# Mutating an antibody against a carboxymuconolactone decarboxylase-like protein

Our target was a carboxymuconolactone decarboxylase-like domain-containing protein, with this sequence: MSDIVKEFNDYRAKMNDKILADNNKIVKRIFNLDTNAFQAGALDKKTKELLGLVASTVLRCDDCVKYHLEASYNEGITKEEISEALGIATLVGGTIVIPHLRRAHEYWDAIEHHNSQG

We began from this antibody Fv, numbered sequentially along each chain: VH: EVQLVQSGAEVKEPGSSVKVSCKASGGSFSDSAFSWVRQAPGQGLEWMGVIILIYGVANYAQKFQGRVTITADESTTTVYMELSSLRSDDTALYYCARLYETDDDDNPGSLFFDPWGQGTLVTVSS VL: AIRMTQSPSSLSASVGDRVTITCRASQSILFFVNWYQQKPGKAPKVLIYGADILESGVPSRFSGSGSGTDFTLTISRLQPEDFATYYCQQTKDRPYSFGGGTKVEIK

Folding the sequences together gives this model.
């Protein structure tokens, strides 16, 4: 069984390094804002990651969904909570979201498998 | 321009609590965030937590969760850190620092600590 | 929590030497690294933020580089006033952890 969680994380890290090596100010500003936005503030980090997950799913950004699923898992968010959040995203985005919903569930199962291999 | 002045050194018994103050002057207090960082003798820097005044919330490192409370009094522009159930390994120099977010055109949104208070030595005797 | 491993823990160098201090993060922190200087009996002072940006008033002999997990502070020509302990810090995720420090001693 391939470790698609490790594969994605390695790819993301490598390509983030490449993007940032370009020293593009617009890109660096977006990374600053993103990092700051997902720290706990008036909303806790758990809530912010679920908001990111729902927004990413509506936008149909599979890589964003993968990121927020793992961030949610690390905050202790349960499968039941994830399923409910994805349901809201599917309602808001309509049936065009369904292919991305399938991939989201596949990736969540992969996250659980990845972390059970202690 | 912004200055942070901390309360004086304290000697405490194990099991007691300490409350250190950090008076801010200059700049806008209510728009700021402040962290507490400690340094045990001969050791490095250890982040304890932050208070974000615009939201009125505090967030703590897991190690200190349940023992530390960070609060603020806007009328006196003072931030407080209270550490309870003191142990001998809590002996350290306790710093307050403003968590500064850059707003310049080139690099908005970067975070660092500036300025720092002078530090408050808390000694927990056995 | 993100761990920052800093090396060396101490070094001795002569005035004029090129000094390099490294910091490794336990996971990618992109460019969210700060470097601080702490002189004996003083609070830390920020030198570099965002991995490679010099704070105002910091001499140009200080430089930072790196991204992802590996970061470097370089002093191109060590001066007597650079005797201090240097700390890296990540601001990618709370707790905003520091490296263990590097004490720079003038030979």
């Amino acid at each position: 069984m391939s470790d698609i969680v490790k594969e994605f994380n390695d790819y993301r890290a490598k390509m983030n390094d490449k993007i940032l090596a370009d020293n593009n100010k617009i890109v660096k500003r977006i990374f600053n804002l993103d990092t700051n936005a997902f720290q706990a503030g008036a909303l806790d980090k758990k809530t912010k990651e679920l908001l990111g997950l729902v927004a990413s799913t509506v936008l149909r950004c599979d890589d964003c969904v993968k990121y927020h699923l793992e961030a949610s898992y690390n905050e202790g968010i349960t499968k039941e909570e994830i399923s409910e959040a994805l349901g809201i995203a599917t309602l808001v985005g309509g049936t065009i979201v369904i292919p991305h919903l399938r991939r989201a569930h596949e990736y969540w199962d992969a996250i659980e498998h990845h972390n059970s291999q202690g | 321009e912004v200055q942070l002045v901390q309360s004086g050194a304290e000697v405490k018994e194990p099991g007691s609590s300490v409350k250190v103050s950090c008076k801010a002057s200059g700049g806008s207090f209510s728009d700021s965030a402040f962290s507490w960082v400690r340094q045990a003798p001969g050791q490095g820097l250890e982040w304890m937590g932050v208070i974000i005044l615009i939201y009125g919330v505090a967030n703590y490192a897991q190690k200190f969760q349940g023992r530390v409370t960070i609060t603020a009094d806007e009328s006196t522009t003072t931030v407080y850190m209270e550490l309870s159930s003191l142990r001998s390994d809590d002996t350290a120099l306790y710093y307050c620092a403003r968590l500064y977010e850059t707003d310049d055109d080139d690099n908005p949104g970067s975070l660092f600590f500036d300025p720092w208070g002078q530090g408050t030595l808390v000694t927990v005797s056995s | 929590a993100i761990r920052m491993t800093q090396s060396p823990s101490s070094l001795s160098a002569s005035v004029g030497d090129r000094v390099t201090i490294t910091c490794r993060a336990s996971q990618s922190i992109l460019f969210f690294v700060n470097w601080y200087q702490q002189k004996p009996g003083k609070a830390p002072k920020v030198l570099i933020y965002g991995a490679d940006i010099l704070e105002s008033g910091v001499p140009s002999r200080f430089s930072g580089s790196g991204s992802g997990t590996d970061f470097t502070l370089t002093i191109s020509r060590l001066q007597p006033e650079d005797f201090a302990t240097y700390y890296c810090q990540q601001t990618k995720d709370r707790p905003y952890s520091f490296g263990g420090g590097t004490k720079v001693e003038i030979k």

Every structure and every change in binding here was predicted by computer, and none was measured in the lab.

## Heavy-chain Tyr55Gln and light-chain Lys92Pro

Carrying heavy-chain Tyr55Gln and light-chain Lys92Pro, the modelled complex appeared far less stable than the starting one. Tyr55, in CDR-H2, had rested against the target's loop residues Gly41 and Ala42, while the backbone of Lys92, in CDR-L3, had hydrogen-bonded to target Gln39. The mutant could not be placed reliably, so we had no new contacts to read. Losing a flat ring or constraining a loop with proline could each have hurt.

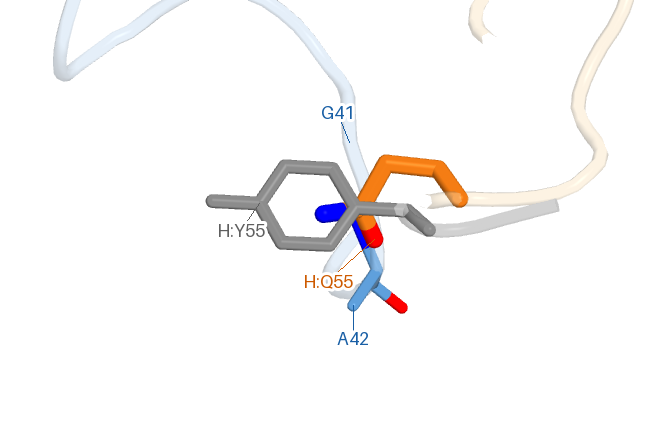
Heavy-chain Tyr55Gln beside target Gly41 and Ala42, with the old side chain in gray, the new one in orange and target residues in blue. Here and below, any dashes link polar atoms that lie close in one sampled model; the text follows the consensus of the predictions, so the two can differ.

## Heavy-chain Ser110Tyr and Leu111Lys

With heavy-chain Ser110Tyr and Leu111Lys in CDR-H3, predicted engagement with the target was roughly preserved. Ser110 had grazed target Asn32, and the tyrosine also brushed Lys28. Leu111 had grazed target Asn36, and the lysine also brushed Gln39. Nearby, heavy-chain Gly109 gained a backbone hydrogen bond to Asn32, but contacts with target Arg29, Phe31 and Gln39 were lost elsewhere. Gains and losses may have cancelled, and we kept the starting design.

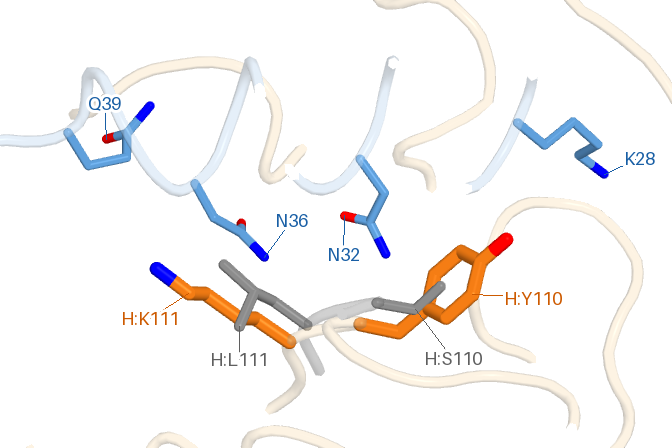
Heavy-chain Ser110Tyr and Leu111Lys with target Lys28, Asn32, Asn36 and Gln39.

## Heavy-chain Val57Ser and Ser110Leu

The heavy-chain Val57Ser and Ser110Leu mutant was predicted to bind less strongly than the starting design. In CDR-H2, Val57 had lain against target Gly41, and serine hydrogen-bonded to that residue's backbone instead. Leu110 settled against target Asn32, while light-chain Phe32 lost touch with target Phe31. So a new hydrogen bond was no guarantee of progress. Perhaps it could not repay the lost nonpolar contact, though we could not separate the mutations, and neither was kept.

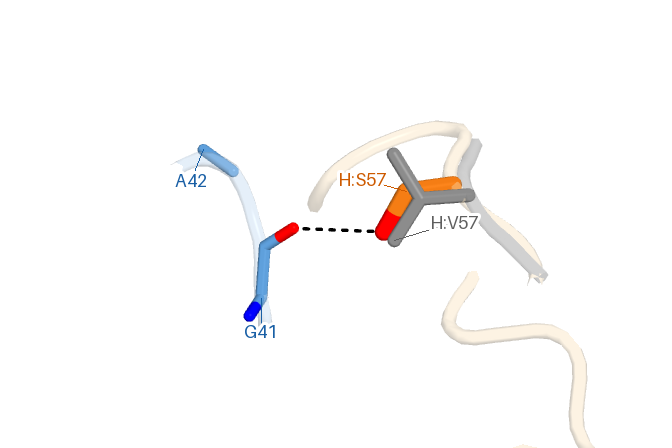
Heavy-chain Val57Ser with target Gly41 and Ala42.

## Light-chain Phe32Thr and Thr91Ala

When the light chain carried Phe32Thr and Thr91Ala, predicted affinity fell. Phe32, in CDR-L1, had covered the target's helical residues Phe31, Asn32 and Thr35, whereas Thr91, in CDR-L3, had only skimmed Thr35. The model gave no trustworthy arrangement for this mutant. Both side chains had shrunk, and the ring seemed the larger loss, but that was only an inference. The starting design stayed.

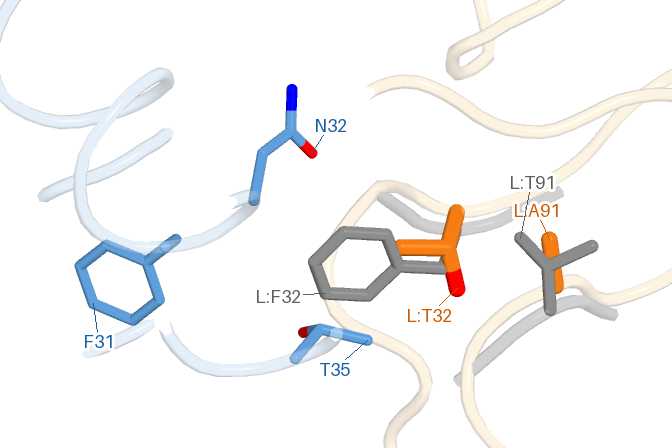
Light-chain Phe32Thr and Thr91Ala with target Phe31, Asn32 and Thr35.

## Heavy-chain Ser110Tyr and light-chain Arg94Phe

In the model, heavy-chain Ser110Tyr with light-chain Arg94Phe made the antibody far stickier toward the target. Arg94, in CDR-L3, had leaned on target Gln39 and hydrogen-bonded to both Gln39 and Ala40. Phenylalanine gave up those bonds and lay against both residues, and light-chain Lys92 also lost its bond to Gln39. Tyr110 again brushed target Lys28 and Asn32, with heavy-chain Gly109 bonding to Asn32 and light-chain Phe32 leaving target Phe31.

Why might trading away hydrogen bonds help? Exposed bonds compete with water, while a rigid ring can bury surface with little loss of flexibility. Since Tyr110 had already appeared in a neutral mutant, Phe94 was the likelier contributor, although it was never tested alone. This pair became the best design so far.

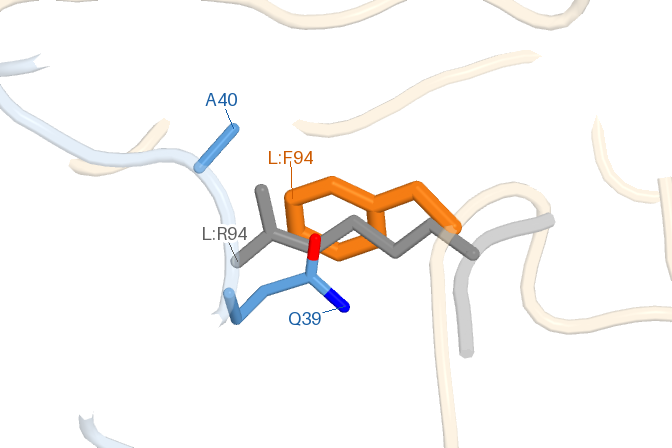
Light-chain Arg94Phe with target Gln39 and Ala40.

## Light-chain Tyr96Pro

With light-chain Tyr96Pro, expected affinity decreased relative to the best design so far. This CDR-L3 tyrosine had only glanced off target Gln39, and proline made no lasting contact. But look at the neighbours: light-chain Asp93 lost its hydrogen bond to Gln39, light-chain Phe94 left Ala40, and heavy-chain Val57 left Gly41. Tyr96 probably helped hold those residues against the target loop, and we retained it.

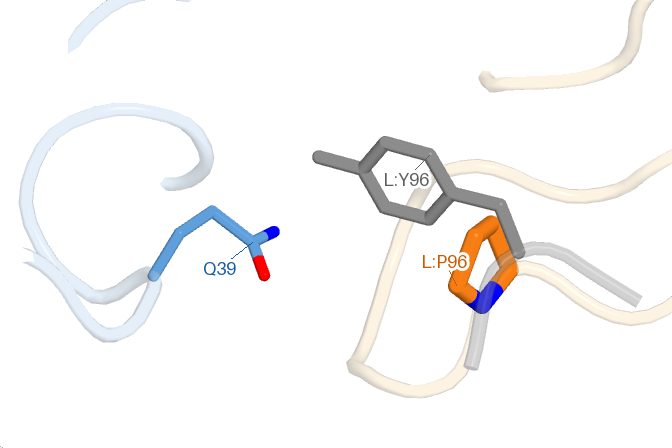
Light-chain Tyr96Pro with target Gln39.

## Heavy-chain Asp106Tyr and Tyr110Pro

Carrying heavy-chain Asp106Tyr and Tyr110Pro, the predicted complex appeared far less stable than the best design so far. Asp106, in CDR-H3, had formed a salt bridge with target Lys25, and the uncharged tyrosine found no consistent partner. Pro110 merely grazed target Asn32. Heavy-chain Gly109 lost its backbone bond to Asn36, although light-chain Phe94 gained one to Gln39. The missing charge pair, a proline-distorted loop, or both could have been responsible, and neither mutation went forward.

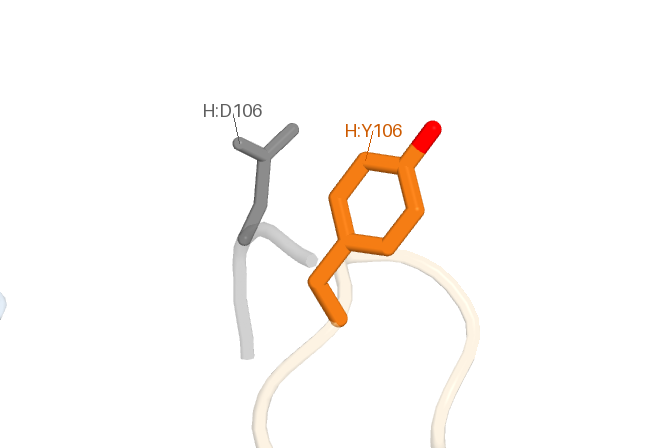
Heavy-chain Asp106Tyr, with the old binder laid onto the new pose and no target residue near enough to draw.

## Heavy-chain Gly109Gln

When the heavy chain took on Gly109Gln, modelled engagement was about unchanged. The glycine backbone had hydrogen-bonded to target Asn32 and Asn36. Glutamine kept the Asn36 bond, lost the other, and laid its side chain against Asn32 and Leu33. There was apparently room for a side chain here but no net reward, so glycine stayed.

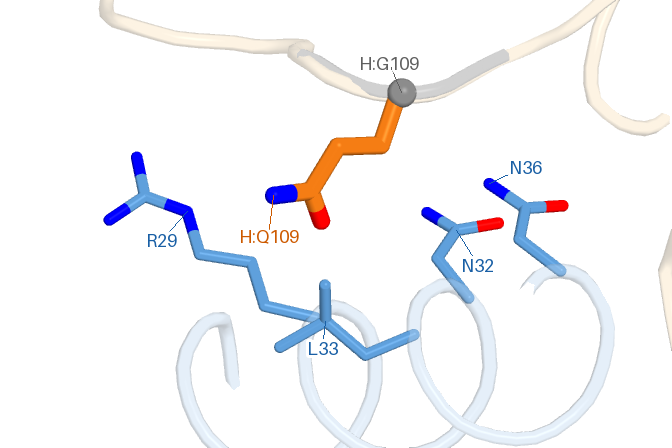
Heavy-chain Gly109Gln with target Arg29, Asn32, Leu33 and Asn36.

## Light-chain Ser28Tyr

The light-chain Ser28Tyr mutant was predicted to bind more strongly than the best design so far. Ser28, in CDR-L1, had made no persistent contact. Tyrosine reached the target helix, lay along Ala13, Asn16 and Asp17, and hydrogen-bonded to both the side chain and backbone of Asp17. A ring with a hydroxyl plausibly suited this partly polar patch. Light-chain Asp93 also came near the like-charged target Glu75, but the balance was favorable, and Tyr28 was carried forward.

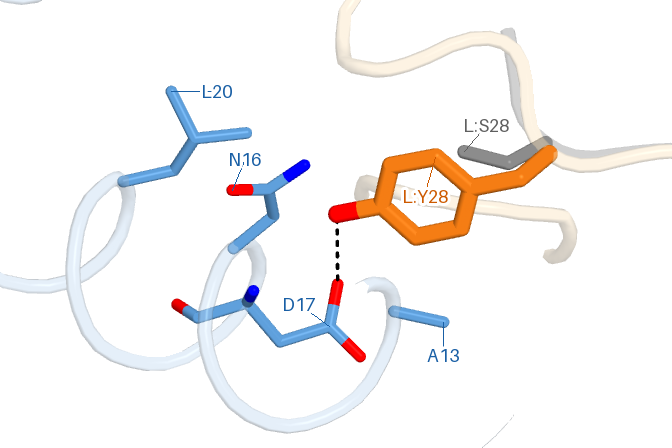
Light-chain Ser28Tyr with target Ala13, Asn16, Asp17 and Leu20.

## Heavy-chain Tyr55Asn and light-chain Tyr28Ser

With heavy-chain Tyr55Asn and light-chain Tyr28Ser, computed affinity fell steeply. Back as serine, position 28 only skimmed target Asp17. Asn55 still met target Ala42 but no longer covered Gly41. A new backbone bond from heavy-chain Asp106 to target Arg29, and relief of the repulsion near Glu75, did not compensate. The drop exceeded the earlier gain from Tyr28, suggesting that the ring at 55 mattered too. Both tyrosines stayed.

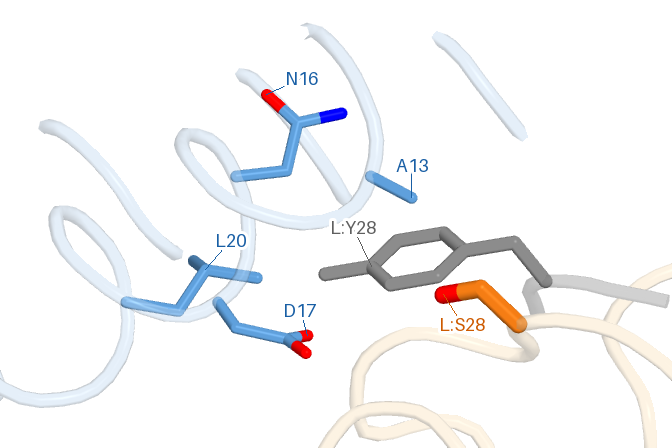
Light-chain Tyr28Ser with target Ala13, Asn16, Asp17 and Leu20.

## Light-chain Phe32Pro and Phe94Tyr

In the model, light-chain Phe32Pro and Phe94Tyr left the antibody less sticky than the best design so far. Phe32 had covered target Asn32 and Thr35, but proline only brushed Thr35. Tyr94 kept the contact with Ala40 and lost Gln39, which instead hydrogen-bonded to light-chain Thr91, Lys92 and Tyr96. Meanwhile, light-chain Tyr28 lost its bond to the Asp17 backbone, light-chain Leu30 left Leu20, and heavy-chain Val57 left Gly41. Extra hydrogen bonds apparently did not offset the looser fit, and we kept neither mutation.

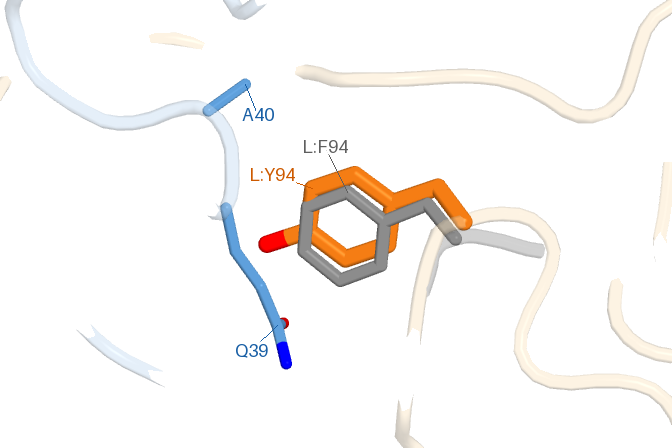
Light-chain Phe94Tyr with target Gln39 and Ala40.

## Light-chain Asp93Asn and Phe94Leu

With light-chain Asp93Asn and Phe94Leu, expected affinity decreased sharply. Asp93 had hydrogen-bonded to target Gln39 and formed a salt bridge with Lys45. Neutral asparagine escaped the repulsion from Glu75 but made only glancing contact with its former partners. Leu94 lost Ala40 and just grazed Gln39, although light-chain Lys92 regained its backbone bond there. Either the charge or the ring, or both, seemed important, and the best design so far stood.

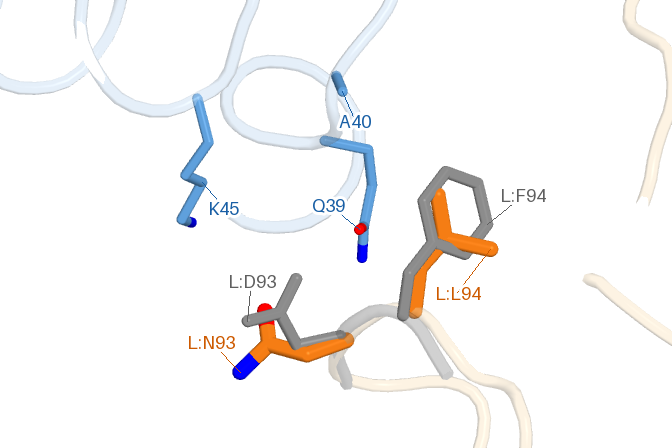
Light-chain Asp93Asn and Phe94Leu with target Gln39, Ala40 and Lys45.

## Heavy-chain Asn59Phe and light-chain Phe94Thr

Carrying heavy-chain Asn59Phe and light-chain Phe94Thr, the modelled complex appeared far less stable than the best design so far. In CDR-H2, Asn59 had skimmed target Ala40, and phenylalanine now pressed against it. Thr94, however, left Ala40 and only brushed Gln39. Light-chain Thr91 and Lys92 gained backbone bonds to Gln39, and Lys92 met Thr35, while light-chain Asp93 lost its Gln39 bond and heavy-chain Val57 left Gly41. A ring arriving from the heavy chain seemingly could not replace the one at 94, and both mutations were dropped.

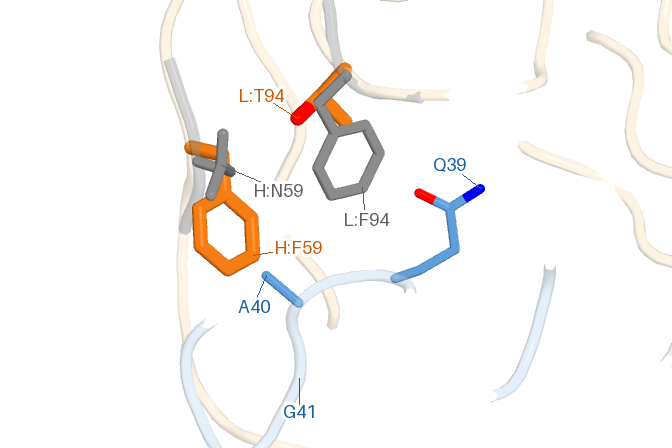
Light-chain Phe94Thr and heavy-chain Asn59Phe with target Gln39, Ala40 and Gly41.

## Light-chain Leu30Phe and Phe32His

When the light chain took on Leu30Phe and Phe32His, predicted engagement was enhanced over the best design so far. Phe30 met the same target residues as leucine had, Asn16, Leu20 and Phe31, perhaps filling that largely hydrophobic patch more fully. His32 still lay against target Asn32 and Thr35 and added a hydrogen bond to Thr35. Unlike threonine or proline, histidine kept a flat aromatic ring while offering a polar partner. We could not divide the credit, and both were kept.

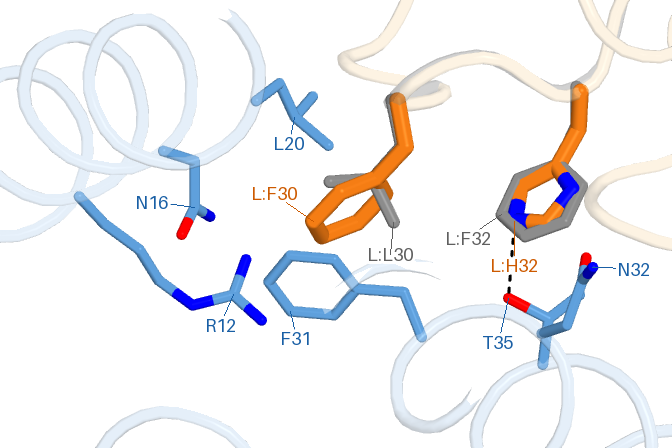
Light-chain Leu30Phe and Phe32His with target Arg12, Asn16, Leu20, Phe31, Asn32 and Thr35.

## What the target wanted

That mutant was the best overall, with a confidently modelled interface and far stronger predicted binding than the start. It carried heavy-chain Ser110Tyr and light-chain Ser28Tyr, Leu30Phe, Phe32His and Arg94Phe: VH: EVQLVQSGAEVKEPGSSVKVSCKASGGSFSDSAFSWVRQAPGQGLEWMGVIILIYGVANYAQKFQGRVTITADESTTTVYMELSSLRSDDTALYYCARLYETDDDDNPGYLFFDPWGQGTLVTVSS VL: AIRMTQSPSSLSASVGDRVTITCRASQYIFFHVNWYQQKPGKAPKVLIYGADILESGVPSRFSGSGSGTDFTLTISRLQPEDFATYYCQQTKDFPYSFGGGTKVEIK

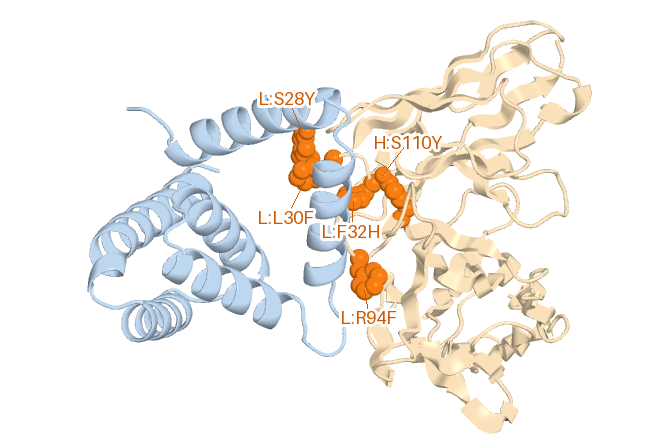
The whole final complex, with the target in pale blue, the binder in pale orange and side chains that differ from the start as orange spheres.

Along the target's helices, the predictions favored aromatic side chains in light-chain CDR-L1: tyrosine at 28 to reach Asp17, phenylalanines at 30 and 31 over Leu20 and Phe31, and histidine at 32 beside Thr35. Over the loop from Gln39 to Ala42, they favored light-chain Phe94, apparently supported by Tyr96, together with heavy-chain Tyr55 and nonpolar Val57.

They also favored keeping acidic residues opposite the target's lysines, heavy-chain Asp106 at Lys25 and light-chain Asp93 at Lys45. Heavy-chain CDR-H3 added backbone bonds to Arg29, Asn32 and Asn36, with Tyr110 finally resting on Asn32, and it tolerated some change from 109 to 111.

Most of this evidence came from paired mutations, but the predictions consistently disfavored mutants that shrank the contacting rings to nonaromatic residues, removed those acidic charges, or introduced proline into the binding loops. Hydrogen bonds looked most useful when they came with close packing against the target.